# Substitutions in a minibinder against a cyanobacterial DUF4157 protein

The target was a DUF4157 domain-containing protein from Cyanophyceae.

Target sequence: MGFINWLRNQPEENSESSQLSLLEESKPVRSRVDGATVRKDFTRTIQDKGGDSRTQAHATERMTRRLFGCGTDELYEETEGRRGDRTTLPQDAQSAYIVGETAATHRLKATDIDGNKRERHQQIIDTVEDASEQVKGIFPWNW

Starting binder sequence: SPNVSPFAKRILRKVARILKELFEEIRADGGGEDVVMNLLQTFEDWLRRNGFTEDDIAYLRELLAQ

Predicted structure:
Amino acid sequence: MGFINWLRNQPEENSESSQLSLLEESKPVRSRVDGATVRKDFTRTIQDKGGDSRTQAHATERMTRRLFGCGTDELYEETEGRRGDRTTLPQDAQSAYIVGETAATHRLKATDIDGNKRERHQQIIDTVEDASEQVKGIFPWNW
Amino acid sequence: SPNVSPFAKRILRKVARILKELFEEIRADGGGEDVVMNLLQTFEDWLRRNGFTEDDIAYLRELLAQ
């Protein structure tokens, strides 16, 4: 059952421990990966390879299904997030997208994608899905 | 790594294998060491939120350095 099942079956102590950890002051010089920048680079790379907004939407759906074991609508509905706003998803989901989109971006850059618009559209989607499949095993809902 | 459980070692070996392949692809694309380090930091923070200890994270770093 993937991510949603894993999220719902988290122990209460683990949840409390995570909350207490978040209350600790972090050092001001620590940098965090900006999910919005990662997403922008991913969509720009799709465009550079000949994809359009439909290509981006399909590729994102395939990534979501591989990473989380559910579709995008289910992901937002079950986590009570707002569709179109990645910051409303649980932090674990945001981190998984960062990994997946980074992996897919570099796989796209390394892959020759040729042909007419339809052919490139499908190659982009397949490449993104393959990259997502490659990395999904690092997440605990897929262990 | 005497303070890393057998369960954690098994998981971290699998994770390290996947991360090594990913980092190799990023580096082969002509750079991206800052991308590699950002991904590693993101994953380490994720491990901390999910109950892994600093000894577990050090073990992962050892595996990635091999």

All structures and outcomes below were predicted computationally, and none was verified by experiment.

## 1. K14L

The substitution K14L, in helix 1 of the binder, ranked far worse than the starting sequence, which remained the parent. K14 had grazed target G137 and N142, whereas leucine reached only G137. The binder shifted on the target, separating binder D29 from target K109 and binder L39 from target V99. The penalty may have reflected this wider movement, since the lysine's own contacts were marginal.

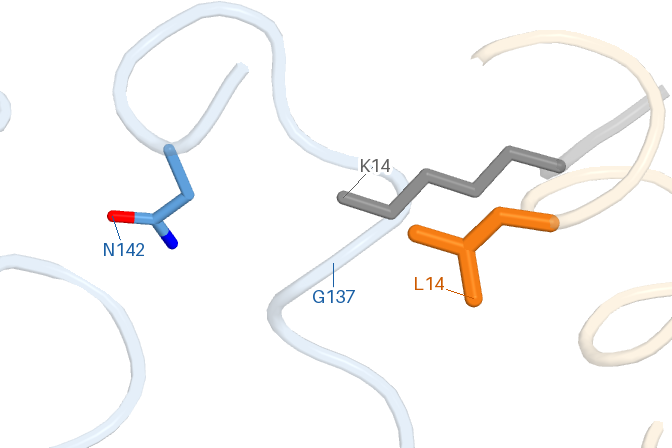
K14L near target G137 and N142, with the old side chain in gray, the new one in orange and target residues in blue. Only one of the repeated predictions is pictured each time, with dashes for its possible hydrogen bonds; the description keeps to bonds found in a majority of the models.

## 2. L22Q

With L22Q in helix 1, the design came out about level with the parent, and leucine was retained. L22 had rested against target A103, while glutamine lay against target V135. Glutamine carries its polar amide beyond two methylene groups, which may have supplied enough nonpolar surface to stand in for leucine.

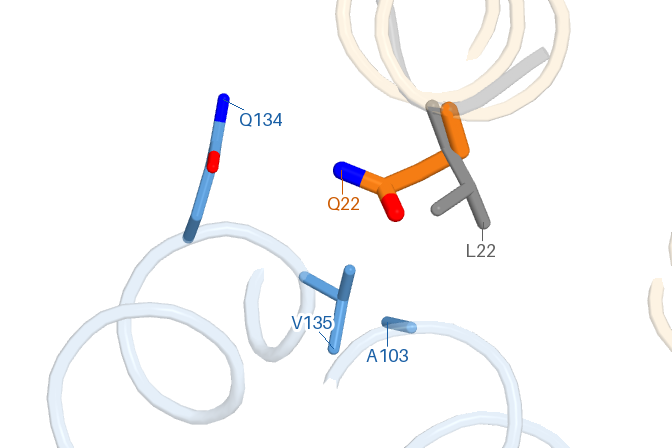
L22Q beside target A103, Q134 and V135.

## 3. L22T

L22T, at the same position, was inferior by the score and was not kept. Threonine met target A103 just as leucine had, so a change of partner did not explain the result. Its short side chain holds a hydroxyl close to the backbone, possibly a poor match for the methyl group of alanine.

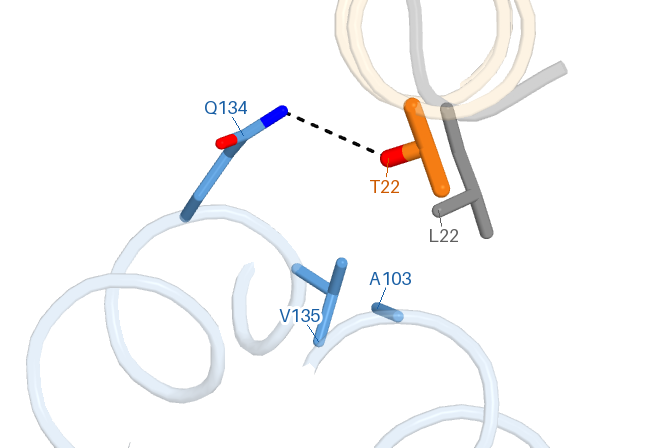
L22T with target A103, Q134 and V135.

## 4. L22V

The L22V design ranked about the same as the parent, which stayed in place. The shorter valine only brushed leucine's partner, target A103, while binder F43 gained a contact with target W143. Valine resembles threonine in shape but has a methyl in place of the hydroxyl, suggesting that shortening alone had not caused the threonine penalty.

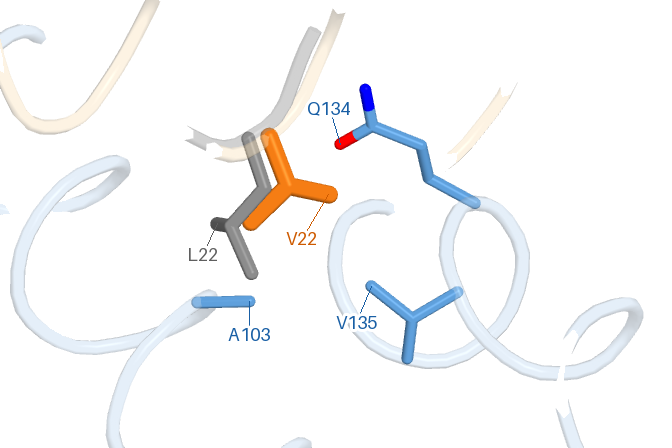
L22V next to target A103, Q134 and V135.

## 5. L19F

Introducing L19F into helix 1 left the ranking essentially unchanged, and the substitution was not carried forward. The larger ring turned a glancing contact with target I138 into a full one, and binder T42 settled against target S95 and I98. However, binder D29 and F52 lost their respective contacts with target K109 and W143, which may have offset the gains.

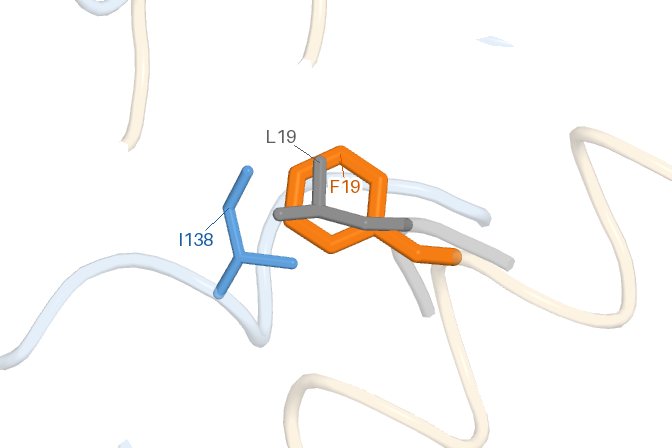
L19F beside target I138.

## 6. L22E

L22E came out behind in the prediction, so the parent kept its leucine. Glutamate exchanged the contact with target A103 for one with V135 and formed a salt bridge with target R107. Elsewhere, binder F43 reached target W143, and binder W46 no longer lay against target D92. The ion pair may not have repaid the cost of removing water from a carboxylate beside nonpolar residues.

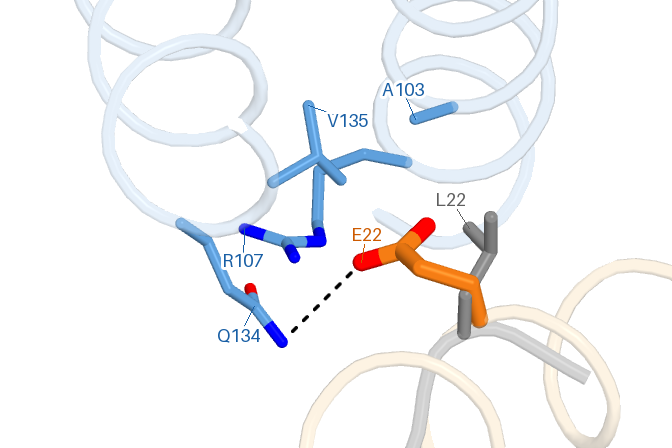
L22E among target A103, R107, Q134 and V135.

## 7. N38H

The substitution N38H, in helix 2, ranked far better, and this design became the parent. Both asparagine and histidine lay against target V33. Binder L19 and F43 gained contacts with target I138 and W143, respectively, while binder D29 left target K109 and binder W46 lost its close fit against target D92. The imidazole ring offers a broader surface than an amide while remaining able to hydrogen bond, and it may have helped seat the binder's hydrophobic face.

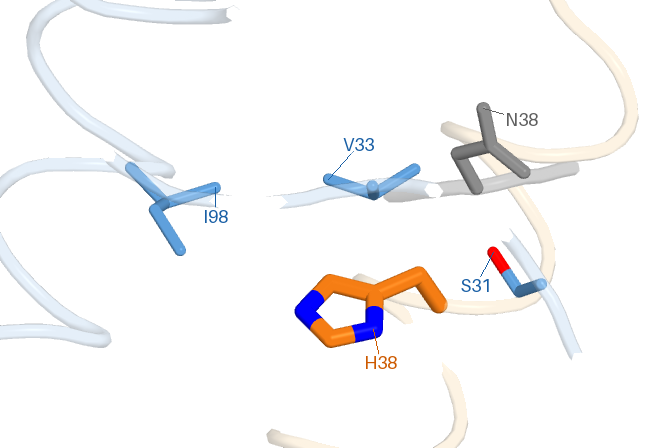
N38H near target S31, V33 and I98.

## 8. E25L

In helix 1 of the N38H parent, E25L was predicted to destabilize the complex and was dropped. Glutamate had formed a salt bridge with target R107, whereas leucine leaned against target H106 and R107. An aliphatic side chain can cover part of an arginine but cannot balance its charge. This substitution alone could not separate the loss of the bridge from the effect of adding a nonpolar group.

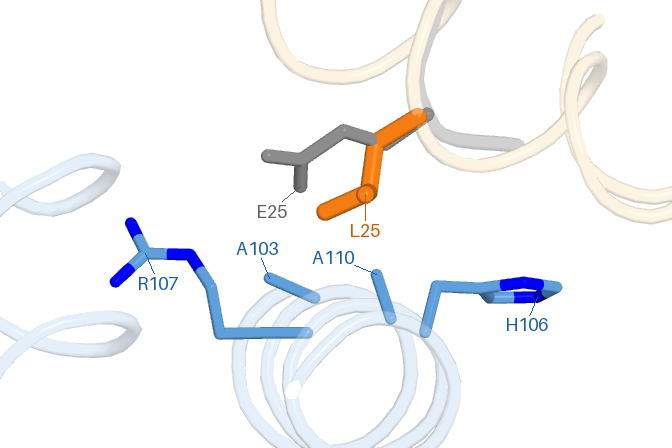
E25L with target A103, H106, R107 and A110.

## 9. D29S

D29S, at the end of helix 1, ranked worse than the parent, and aspartate was retained. D29 had both touched target H106 and formed a hydrogen bond with it. Serine stayed in contact but lost the bond, suggesting that its short, neutral side chain was a poorer partner for histidine than the carboxylate.

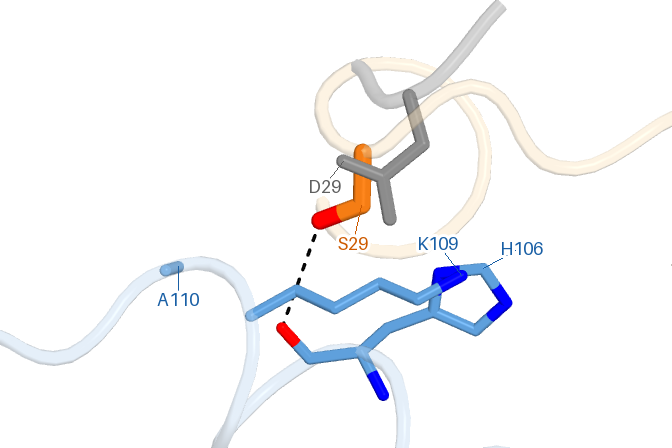
D29S beside target H106, K109 and A110.

## 10. I18F

The helix 1 substitution I18F was inferior by the score and was set aside. Isoleucine had spanned target V135, G137 and I138, but phenylalanine met only I138. Binder H38 and F43 gained contacts with target I98 and V99, respectively, and binder R49 formed a hydrogen bond with target Q10. Meanwhile, binder L19, E21 and F43 lost their respective interactions with target I138, Q134 and W143. The rigid ring probably fitted this patch less well than isoleucine.

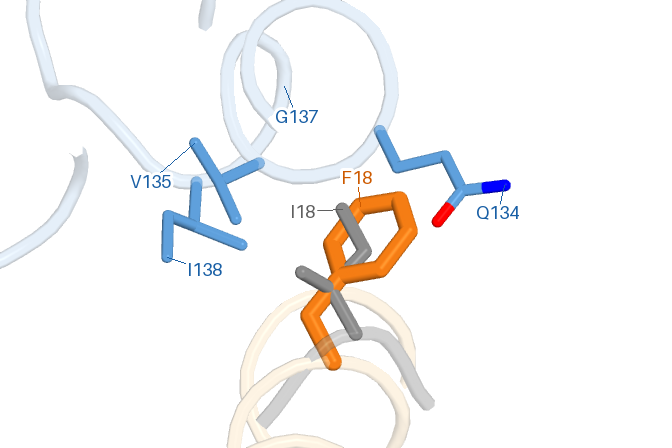
I18F among target Q134, V135, G137 and I138.

## 11. W46F

With W46F in helix 2, the design was comparable to the parent by the score and did not replace it. Phenylalanine preserved the contacts with target loop residues F139, P140 and W141 but lost that with S95. Lacking the indole nitrogen, it rested against target D92 without tryptophan's hydrogen bond. Other contacts were traded, with binder V15 replacing F43 at target W143, for example. The bond to D92 thus appeared dispensable.

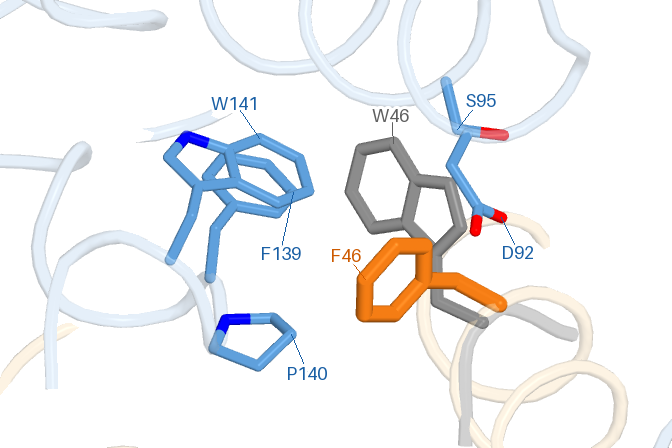
W46F near target D92, S95, F139, P140 and W141, with the old binder superimposed on the new pose.

## 12. I11V

I11V, in helix 1, made no appreciable difference to the ranking, and the parent was unchanged. Valine maintained isoleucine's contact with target W143. Both side chains are branched and nonpolar, and the extra carbon of isoleucine seemed unnecessary for reaching the tryptophan.

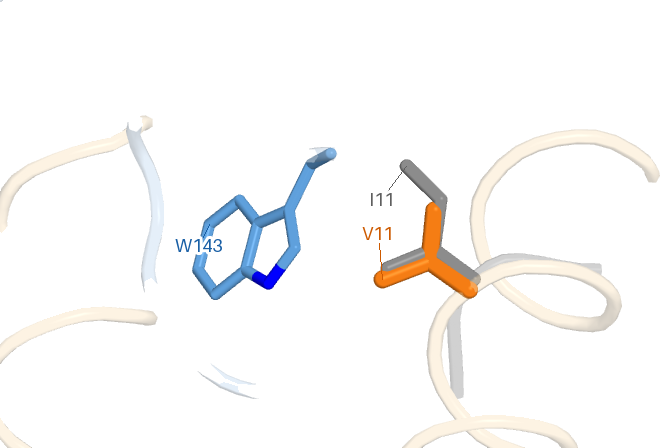
I11V beside target W143.

## 13. E21Y

The design carrying E21Y in helix 1 came out far behind in the prediction and was discarded. Glutamate had formed a hydrogen bond with target Q134, whereas tyrosine merely lay against it. Binder L19 and F43 also parted from target I138 and W143, and binder N50 lost its hydrogen bond to target W6. Replacing a flexible hydrogen bond acceptor with a bulky ring may therefore have disturbed the fit of both helices.

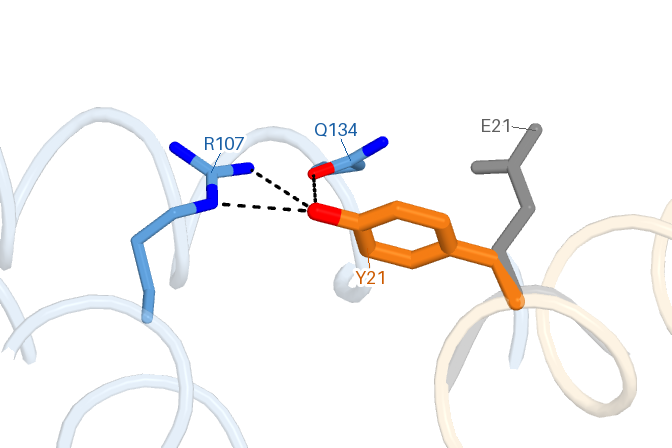
E21Y with target R107 and Q134.

## 14. E25D

E25D ranked on a par with the parent and was not adopted. Aspartate, one methylene shorter than glutamate, lost the salt bridge with target R107 and only skimmed H106 and R107. Taken with design 8, this suggested that an acidic or polar side chain at position 25 mattered more in this parent than the bridge itself.

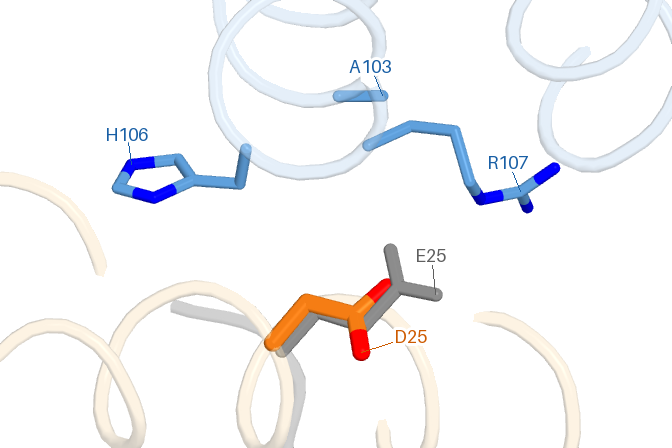
E25D near target A103, H106 and R107.

## 15. H38L

H38L, in helix 2, was predicted to destabilize the complex greatly, so histidine stayed. Leucine preserved the contact with target V33, while binder W46 came to rest against target D92 and binder N50 lost its hydrogen bond to target W6. These modest changes did not readily explain so large a penalty. Hydrophobic contact with V33 was apparently insufficient, and histidine's flat shape or polarity may have contributed.

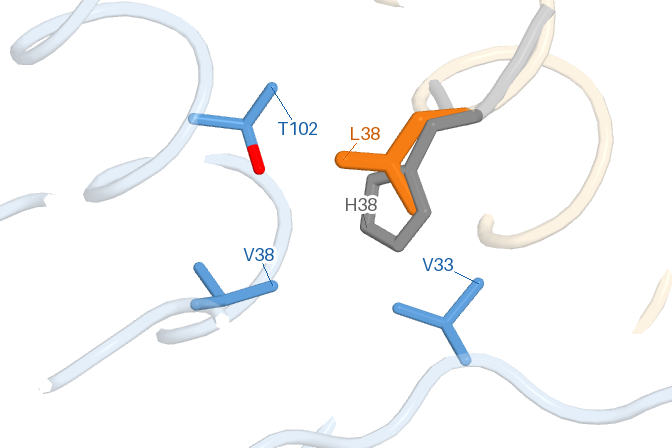
H38L near target V33, V38 and T102, with the old binder overlaid on the new pose.

## 16. W46L

The helix 2 substitution W46L came out ahead in the prediction and joined N38H in the parent. Leucine lay against target D92, F139 and P140, giving up tryptophan's hydrogen bond to D92 and its contacts with S95 and W141.

Along helix 1, binder V15, L22 and E25 gained close contacts with target W143, V135 and R107, respectively, while binder I18, E21 and I26 lost interactions with target V135, Q134 and T102. Because phenylalanine had made no difference, the benefit may have come from a still smaller, nonaromatic side chain letting the binder settle differently against the target loop.

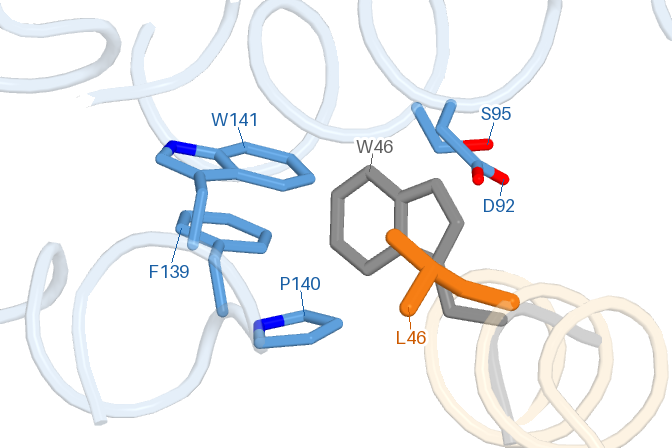
W46L near target D92, S95, F139, P140 and W141, with the old binder superimposed on the new pose.

## 17. E25L

In the parent carrying N38H and W46L, E25L ranked about the same, and glutamate was kept. Leucine again replaced the salt bridge to target R107 with contacts to H106 and R107. Binder D29 regained target K109, while binder L22 lost target V135. The same substitution had ranked worse in design 8, so its cost appeared to depend on the interface arrangement that accompanied residue 46.

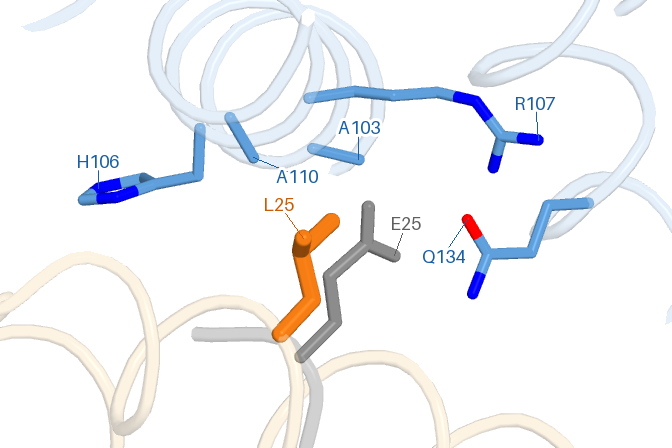
E25L among target A103, H106, R107, A110 and Q134.

## 18. H38N

The reversion H38N came out roughly even with the parent, which retained histidine. In this parent, H38 lay against target D34 and formed a hydrogen bond with it. Asparagine returned to target V33, while binder D29 gained target K109 and binder E25 fitted less closely against target R107. The large advantage of histidine in design 7 was therefore not reproduced alongside L46, suggesting that the two substitutions were not additive.

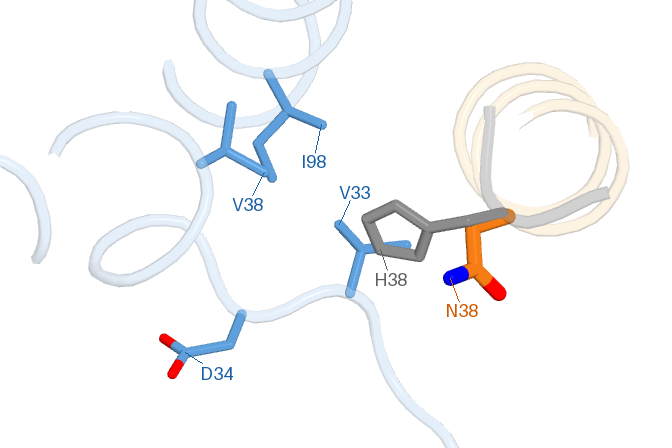
H38N with target V33, D34, V38 and I98.

## 19. V35N

V35N, in helix 2, was far inferior by the score and was not retained. Valine had made light contact with target T102 and H106, and asparagine grazed only H106. Binder V15, L19 and L22 lost their respective hydrophobic contacts with target W143, I138 and V135, although binder D29 gained target K109. Asparagine is polar and a poor helix former, and either property could have unsettled the binding face.

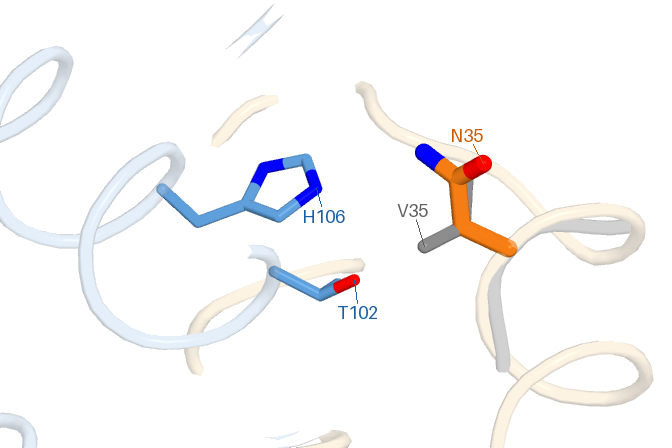
V35N beside target T102 and H106.

## Final design and preferences of the target

The best binder was design 16, which carried N38H and W46L. It ranked far better than the starting sequence, and its interface was predicted with confidence.

Final binder sequence: SPNVSPFAKRILRKVARILKELFEEIRADGGGEDVVMHLLQTFEDLLRRNGFTEDDIAYLRELLAQ

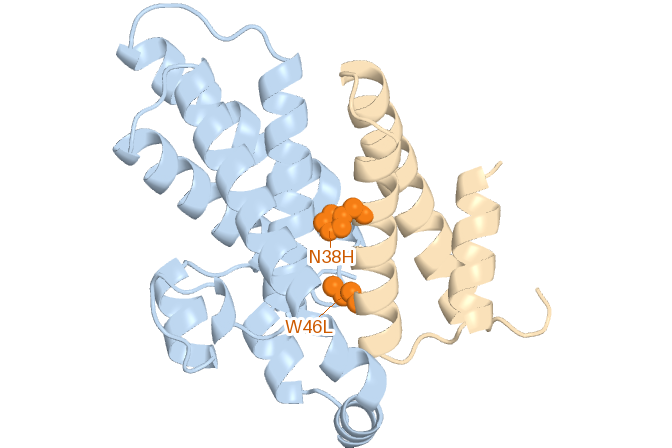
The final complex, with the target in pale blue, the binder in pale orange and the side chains introduced by N38H and W46L as orange spheres.

The predictions favored a hydrophobic face spread across two binder helices. Binder V15, I18, L19 and F43 gathered around target I138, while binder I11, V15, L47 and F52 met target W143. Binder L22 covered target A103 and V135, and binder L39 and T42 lay along target S95, I98, V99 and T102. Polar interactions completed the site: binder E25 and R49 formed salt bridges with target R107 and D92, respectively, binder H38 bonded to target D34, and binder N50 bonded to target Q10 and D92. Several of these positions were never varied, so their roles rested on modelled contacts alone.

Among the positions varied, the predictions favored leucine over tryptophan at 46, isoleucine over phenylalanine at 18, and aspartate over serine at 29. Position 22 accepted leucine, valine or glutamine, while 11 tolerated valine and 19 tolerated phenylalanine. Histidine at 38 and an acidic residue at 25 were preferred alongside W46, but with L46 present, asparagine at 38 or leucine at 25 served about equally well.

The substitutions most strongly disfavored in their respective parents were K14L, E21Y, V35N and H38L, and threonine or glutamate at 22 carried smaller penalties. The predictions thus favored keeping K14 and V35 despite their light contact with the target, and gave no assurance that a larger side chain or an added salt bridge would help.